The target was a type II toxin-antitoxin system RelE/ParE family toxin from Eggerthellaceae.

Target sequence: METLIARRSVTYRPKAAYDIESAVVCVGQVLDSPQAAKRRYEQLQDALVSLADIPTLGKRFDDELLTHHGMRTYRVGQYRLFYAFTEEALTLWRVLYTRHDLDDYALMSLDD

Starting minibinder sequence: MSEPSYYKLKINLPEDTENEDDILEEAFYAIMDFIAEENGDEVVQYSDDEIQEALREHLEPIRDILSKIAERNGGTLTVKEVPAQ

Predicted complex (target, then binder):
Amino acid sequence: METLIARRSVTYRPKAAYDIESAVVCVGQVLDSPQAAKRRYEQLQDALVSLADIPTLGKRFDDELLTHHGMRTYRVGQYRLFYAFTEEALTLWRVLYTRHDLDDYALMSLDD
Amino acid sequence: MSEPSYYKLKINLPEDTENEDDILEEAFYAIMDFIAEENGDEVVQYSDDEIQEALREHLEPIRDILSKIAERNGGTLTVKEVPAQ
């Protein structure tokens, strides 16, 4: 009954996959720090595994003009994960660095 | 063209630095934030090629930003120019 480790699968929207790749490549290549890039990637993966297991660890991401109910945000270092979940899957929508009006920007970028 | 160099900006930190990953994260986002401000972009995500283009045009201010990050953390910045592949 409690012997299973995996809960939800993790899926990535295209922009979220791009967000992660951009950050990892910059640290590894531009900052010439490939081991730090690997650690950053592993940190992100560990956070996603935790969220797939307990998706309510992130805060509700509510907005008055919401067309994407059930969104949550979770902080890892200085960036925020934006995701939604069902019983079967956790879907990562964005990984963004904090700027002014980030919440408004994140909602605009969800409307592919 | 086929001759553009590739810039690497290595932040050299003491071996006993406990927060190296946080420092490098700060440096990454400082670069992204600089480019976004220069372009007037609201998006803070750029490809490797776009970052290199910004470094070719704005090396000195980006170098200054990263040098300050390195120095306040007990380190130094090394800027390398390598052949592009």

All structures and binding outcomes below were computed predictions, with no experiment to support them.

## Mutant 1: Glu20Asp + Glu25Thr

Modelled with the target, Glu20Asp + Glu25Thr seemed to bind about as well as the starting design. In the binder's first helix, the shorter Asp20 kept the salt bridge to target Arg39. Thr25 still lay against target Gln78 and Tyr79 and added Tyr97, but hydrogen-bonded to target Arg40 instead of the Gln78 backbone. The exchanges apparently balanced, and the start remained the running best.

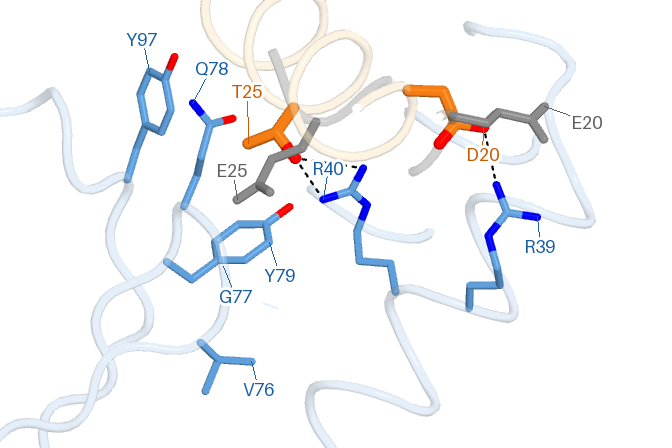
Glu25Thr and Glu20Asp near target Arg39, Arg40, Gln78 and Tyr79, with old side chains gray, new ones orange and target residues blue. Here and below, any dashes link polar atoms that lie close in one sampled model; the text counts only contacts that most of the models share.

## Mutant 2: Ala36Phe + Tyr46His

Per the model, Ala36Phe + Tyr46His probably left target recognition about the same. In the first helix, Ala36 had only grazed target Arg99, whereas Phe36 rested on it and on Tyr97. Binder loop residue His46 kept the backbone hydrogen bond to target Ser22 and reached target Tyr79 and Tyr97. Contacts lost along the binder's first strand may have offset these gains. Neither mutation was kept.

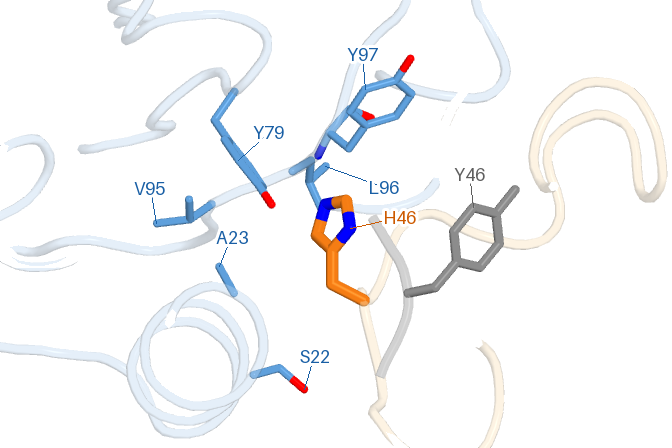
Tyr46His near target Ser22, Tyr79 and Tyr97, with the old binder overlaid on the new pose.

## Mutant 3: Asp22Glu + Glu25Phe + Gln45Phe

Little effect on affinity was expected from Asp22Glu + Glu25Phe + Gln45Phe. The longer Glu22 gained a hydrogen bond to target Gln78. Both phenylalanines traded hydrogen bonds for packing, Phe25 against target Val27 and Arg40, and loop residue Phe45 against target Tyr18, Asp19, Ser22 and Leu96. The added nonpolar surface brought no evident net gain, and the running best stood.

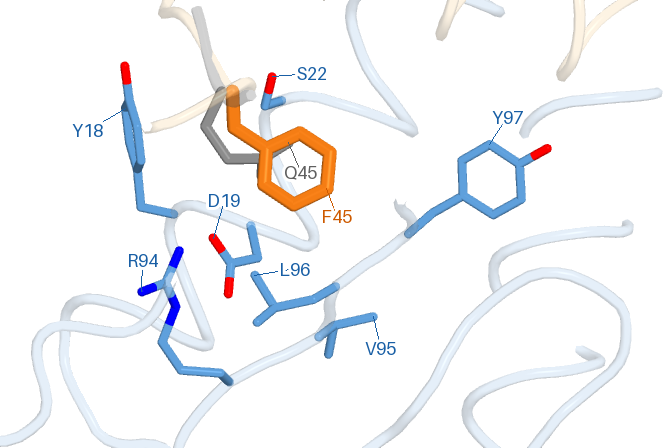
Gln45Phe beside target Tyr18, Asp19, Ser22 and Leu96.

## Mutant 4: Leu9Asp + Glu26Lys + Asp33Ser

The modelled Leu9Asp + Glu26Lys + Asp33Ser mutant appeared a far weaker binder and was discarded. It had no reliable placement on the target. Previously, Leu9 in the first strand had paired backbones with target Val30, Glu26 had brushed target Gln78, and Asp33 had formed a salt bridge with target Arg99. This mutant alone could not separate their effects.

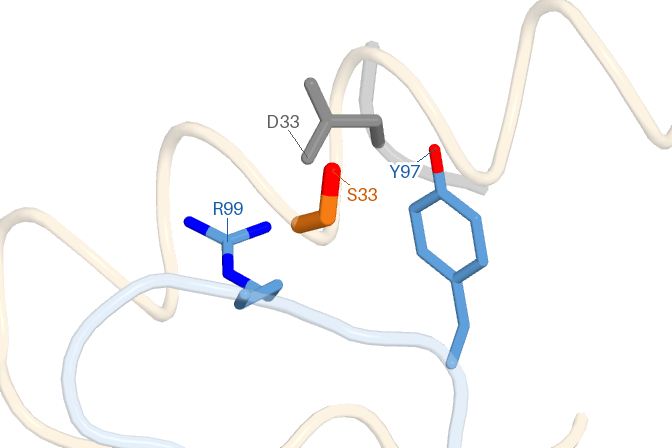
Asp33Ser near target Tyr97 and Arg99, overlaid on the earlier pose.

## Mutant 5: Tyr7Phe + Tyr46Phe + Leu66Arg

According to the model, Tyr7Phe + Tyr46Phe + Leu66Arg probably impaired recognition severely, and it was dropped. No dependable complex emerged. Binder Tyr7 and Leu66 had scarcely met the target, and Tyr46 had bonded to target Ser22 through its backbone, so the old contacts explained little. A charge at position 66, in the third helix, may have disturbed the binder's fold.

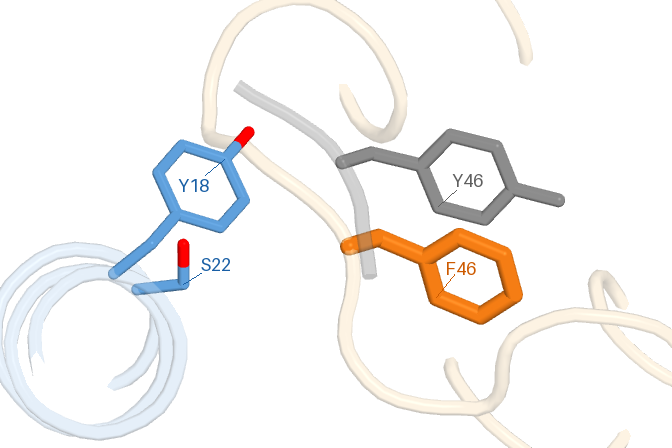
Tyr46Phe beside target Tyr18 and Ser22.

## Mutant 6: Tyr29Phe + Gln45Ser

The predicted effect of Tyr29Phe + Gln45Ser on affinity was beneficial, making it the running best. Phe29, in the first helix, retained the aromatic packing against target Tyr79 and Tyr97 and added Gln78. Binder Gln45 had hydrogen-bonded to the backbone of target Asp19, while Ser45 bonded to its side chain, a natural partner for a hydroxyl. Nearby contacts also changed, and neither mutation could be credited alone.

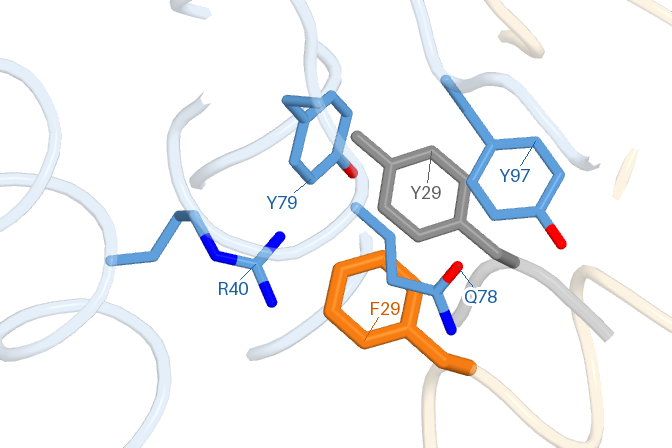
Tyr29Phe among target Arg40, Gln78, Tyr79 and Tyr97.

## Mutant 7: Phe28Arg + Asp33Phe

In modelling, Phe28Arg + Asp33Phe looked a much weaker binder than the running best and was set aside. Its position on the target was uncertain. In the first helix, Phe28 had covered target Cys26 and Val27, and Asp33 had hydrogen-bonded to target Tyr97. Arginine plausibly suited that nonpolar patch poorly, although Phe33 also gave up a polar side chain.

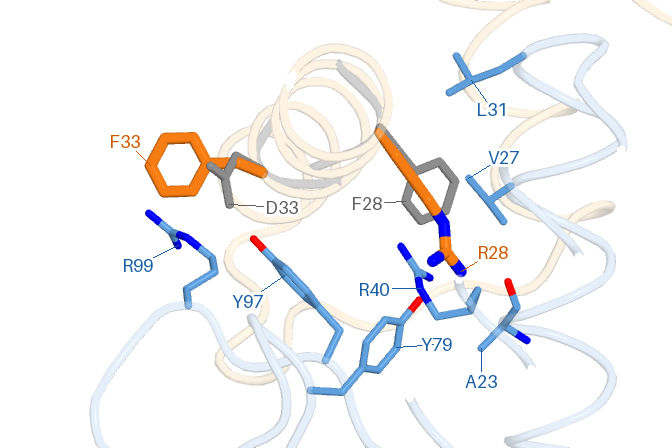
Phe28Arg and Asp33Phe near target Val27, Tyr97 and Arg99, overlaid on the earlier pose.

## Mutant 8: Leu9Asp

Per the model, Leu9Asp alone probably impaired recognition greatly, and it was not kept. No trustworthy pose was found. Binder Leu9 had bonded to target Val30 through backbone atoms that aspartate also has, so the charged side chain perhaps destabilized the strand or its packing within the binder. This mutation could have sufficed to explain mutant 4.

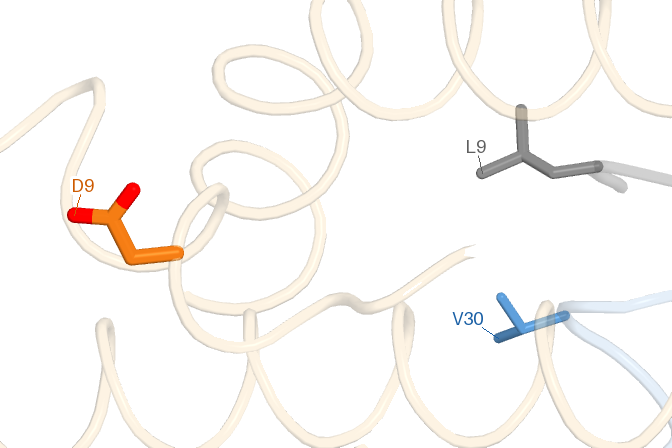
Leu9Asp beside target Val30, overlaid on the earlier pose.

## Mutant 9: Tyr7Phe + Val44Glu + Tyr46Ala

The computed effect of Tyr7Phe + Val44Glu + Tyr46Ala on affinity was favorable, and all three joined the running best. The binder shifted on the target. In its loop, Val44 had paired backbones with target Tyr97, whereas Glu44 leaned on target Leu96 and hydrogen-bonded to His100. Ala46 recovered the backbone bond to target Ser22, which the previous running best lacked, while Phe7 stayed peripheral. Binder Glu20 and Asp22 gained salt bridges to target Arg39 and Arg40, respectively. A less bulky loop may have allowed better seating, but no mutation was isolated.

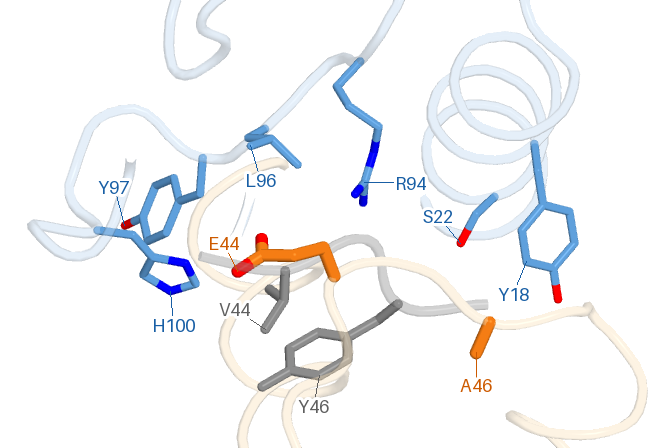
Val44Glu and Tyr46Ala near target Ser22, Leu96, Tyr97 and His100.

## Mutant 10: Ala46His + Ser47Trp

Modelled in the complex, Ala46His + Ser47Trp seemed a weaker binder and was dropped. His46 added packing against target Ser22, Ala23, Tyr79 and Tyr97, and the backbone bond from binder position 47 moved from target Tyr18 to Ser22. The pose shifted, losing strand contacts with target Gln29 and the bridge from binder Glu20 to target Arg39. The bulkier loop may have gained local contact at the expense of distant ones.

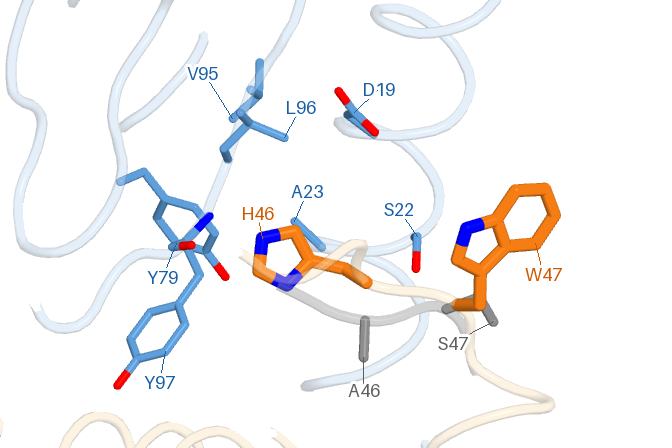
Ala46His and Ser47Trp near target Ser22, Tyr79 and Tyr97, with the old binder overlaid on the new pose.

## Mutant 11: Asp21Arg

The model indicated that Asp21Arg probably harmed recognition severely, so the running best stood. Asp21, in the first helix, had touched target Ala36 and formed a salt bridge with target Arg39. Arg21 placed a positive charge beside that arginine, and the neighboring bridge from binder Asp22 to target Arg40 also vanished. Repulsion replacing attraction was the likely cause.

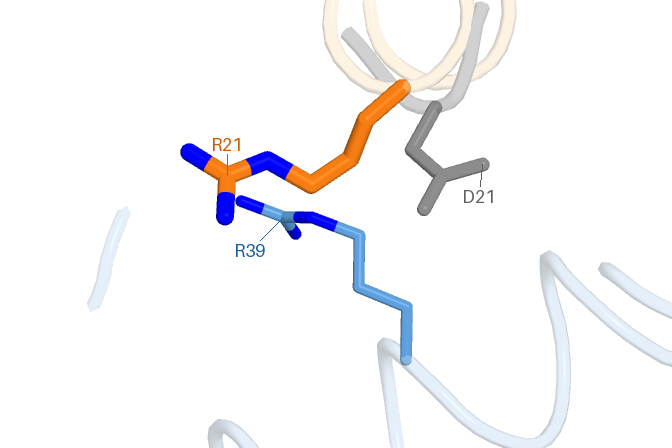
Asp21Arg beside target Arg39, with the old binder overlaid on the new pose.

## Mutant 12: Asp22Glu

No appreciable effect on affinity was expected from Asp22Glu, and it was not adopted. Binder Glu22 stayed against target Gln78 but lost the salt bridge to target Arg40, suggesting that this bridge was dispensable.

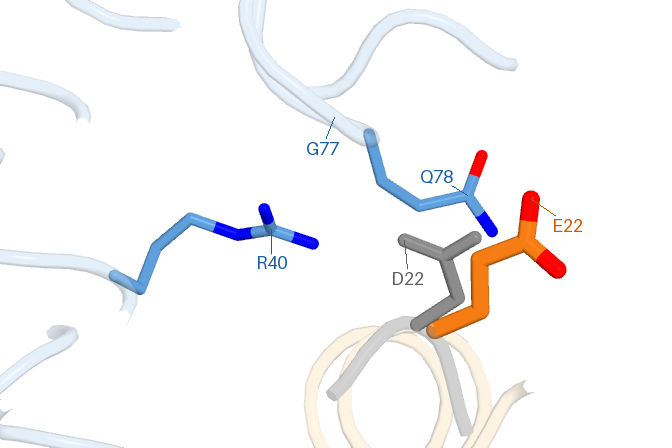
Asp22Glu near target Arg40, Gly77 and Gln78.

## Mutant 13: Lys8Asp + Phe28Tyr + Ile51Arg

As modelled, Lys8Asp + Phe28Tyr + Ile51Arg appeared to bind far more weakly and was discarded. It could not be placed with confidence. Binder Lys8 had formed a salt bridge with target Asp32, which aspartate would be expected to repel. Phe28 had covered target Ser22, Ala23 and Cys26, and Ile51, in the second helix, had covered target Cys26 and Val30. Adding a hydroxyl and a charge over that largely nonpolar surface could also have contributed.

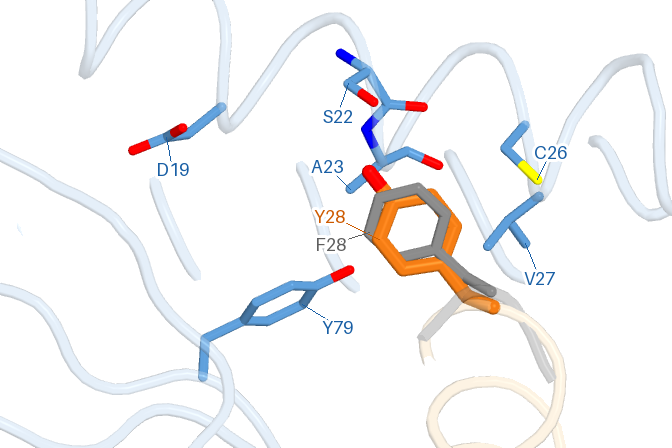
Phe28Tyr near target Ser22, Ala23 and Cys26, overlaid on the earlier pose.

## Mutant 14: Phe29Tyr

Per the model, Phe29Tyr probably enhanced recognition, and this return to the starting residue became the running best. Binder Tyr29 kept the packing against target Tyr79 and Tyr97 and added Leu96. No new hydrogen bond appeared, so a closer fit was a possible explanation. The result hinted that Gln45Ser had driven the gain in mutant 6, though the pose had since changed.

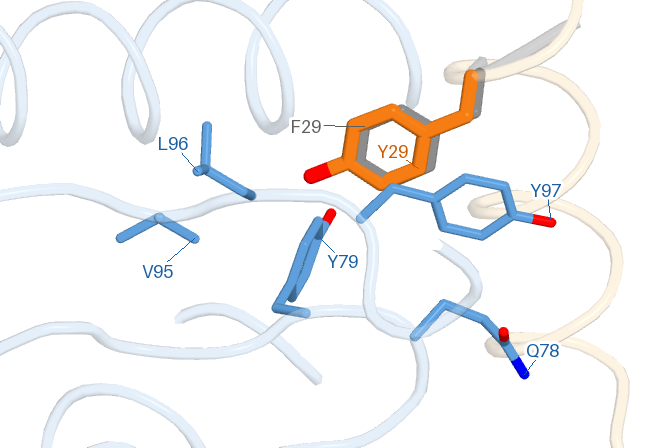
Phe29Tyr among target Tyr79, Leu96 and Tyr97.

## Mutant 15: Phe7Leu + Glu20Trp + Leu24Ile

The predicted effect of Phe7Leu + Glu20Trp + Leu24Ile on affinity was detrimental, and none was kept. Binder position 7 remained marginal, and Ile24 met target Val27 as leucine had. Trp20 lost the salt bridge to target Arg39 and hardly reached it. That loss was a plausible contributor, although mutant 6 had improved despite losing the same bridge.

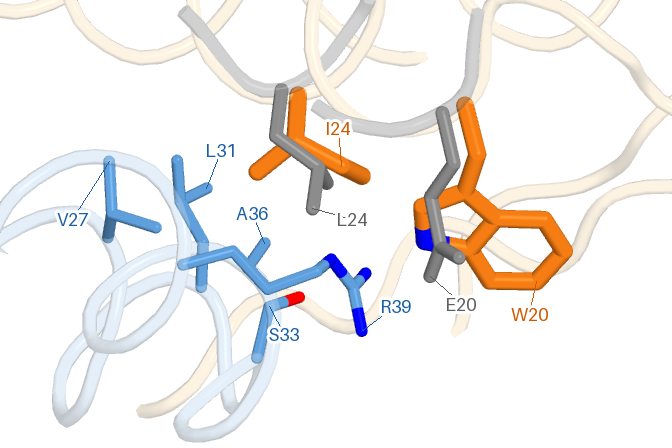
Leu24Ile and Glu20Trp near target Val27, Leu31 and Arg39.

## Mutant 16: Lys8Trp + Phe28Ser

In the modelled complex, Lys8Trp + Phe28Ser seemed a far weaker binder and was rejected. Trp8 kept the hydrogen bond to the backbone of target Gln29 but could not form the salt bridge with target Asp32. The small Ser28 retained only target Cys26 among phenylalanine's partners, and binder Tyr29 came away from target Tyr79 and Leu96. Lost charge pairing, lost packing or both could have been responsible.

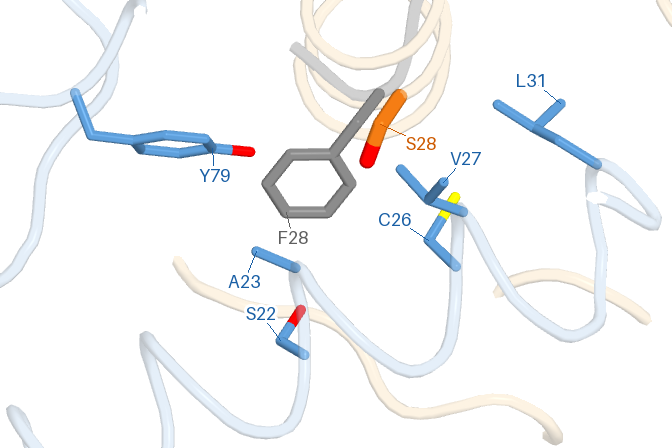
Phe28Ser near target Ser22, Ala23, Cys26 and Tyr79.

## Mutant 17: Tyr6Asp + Leu24His

By the model's account, Tyr6Asp + Leu24His probably impaired recognition, and the running best was unchanged. In the first strand, Tyr6 had rested on target Gln29, whereas Asp6 found no lasting partner. His24 kept target Val27, reached Ala36 and hydrogen-bonded to Ser33. However, binder Lys8 and Lys80 both lost their salt bridges to target Asp32, and the losses may have outweighed the gains.

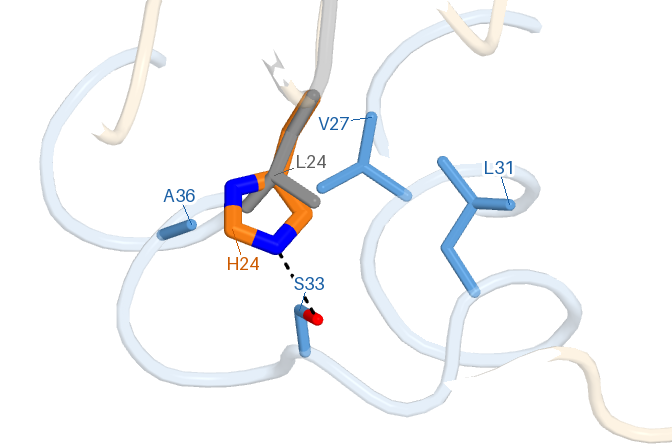
Leu24His among target Val27, Leu31, Ser33 and Ala36.

## The overall best

Mutant 14 was the overall best, with predicted binding far better than that of the start. It carried Tyr7Phe + Val44Glu + Gln45Ser + Tyr46Ala, position 29 having returned to tyrosine.

Final sequence: MSEPSYFKLKINLPEDTENEDDILEEAFYAIMDFIAEENGDEVESASDDEIQEALREHLEPIRDILSKIAERNGGTLTVKEVPAQ

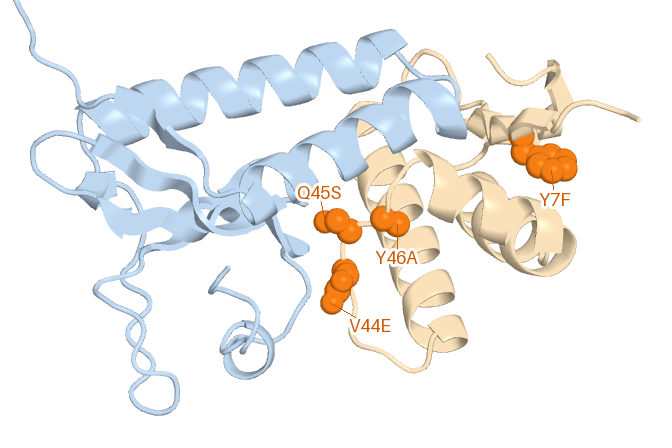
The final complex, with the target pale blue, the binder pale orange and side chains that differ from the start as orange spheres.

## What this target wanted

The predictions favored acidic residues on the binder's first helix facing target Arg39 and Arg40. Evidence was clearest for Asp21 and weaker for Glu20, while positions 22 and 25 tolerated change. Along the same helix they favored Leu24 against target Val27, a large nonpolar Phe28 over target Ala23 and Cys26, and Tyr29 against target Tyr79, Leu96 and Tyr97. Binder Ile51 extended the nonpolar cover to target Val30.

On the first strand, the favored arrangement had Tyr6 against target Gln29, a positive Lys8 beside target Asp32, and a hydrophobic Leu9 pairing backbones with target Val30. The best loop had Glu44 followed by small residues at 45 to 47, which hydrogen-bonded to target Asp19, Ser22 and Tyr18.

Single mutations argued against a positive charge at binder position 21 and an acid at 9. Combined mutations argued, less specifically, against replacing Lys8, putting polar side chains at 28 or 51, and enlarging 46 and 47 together. Extra local contacts often brought no predicted benefit when established ones were lost elsewhere.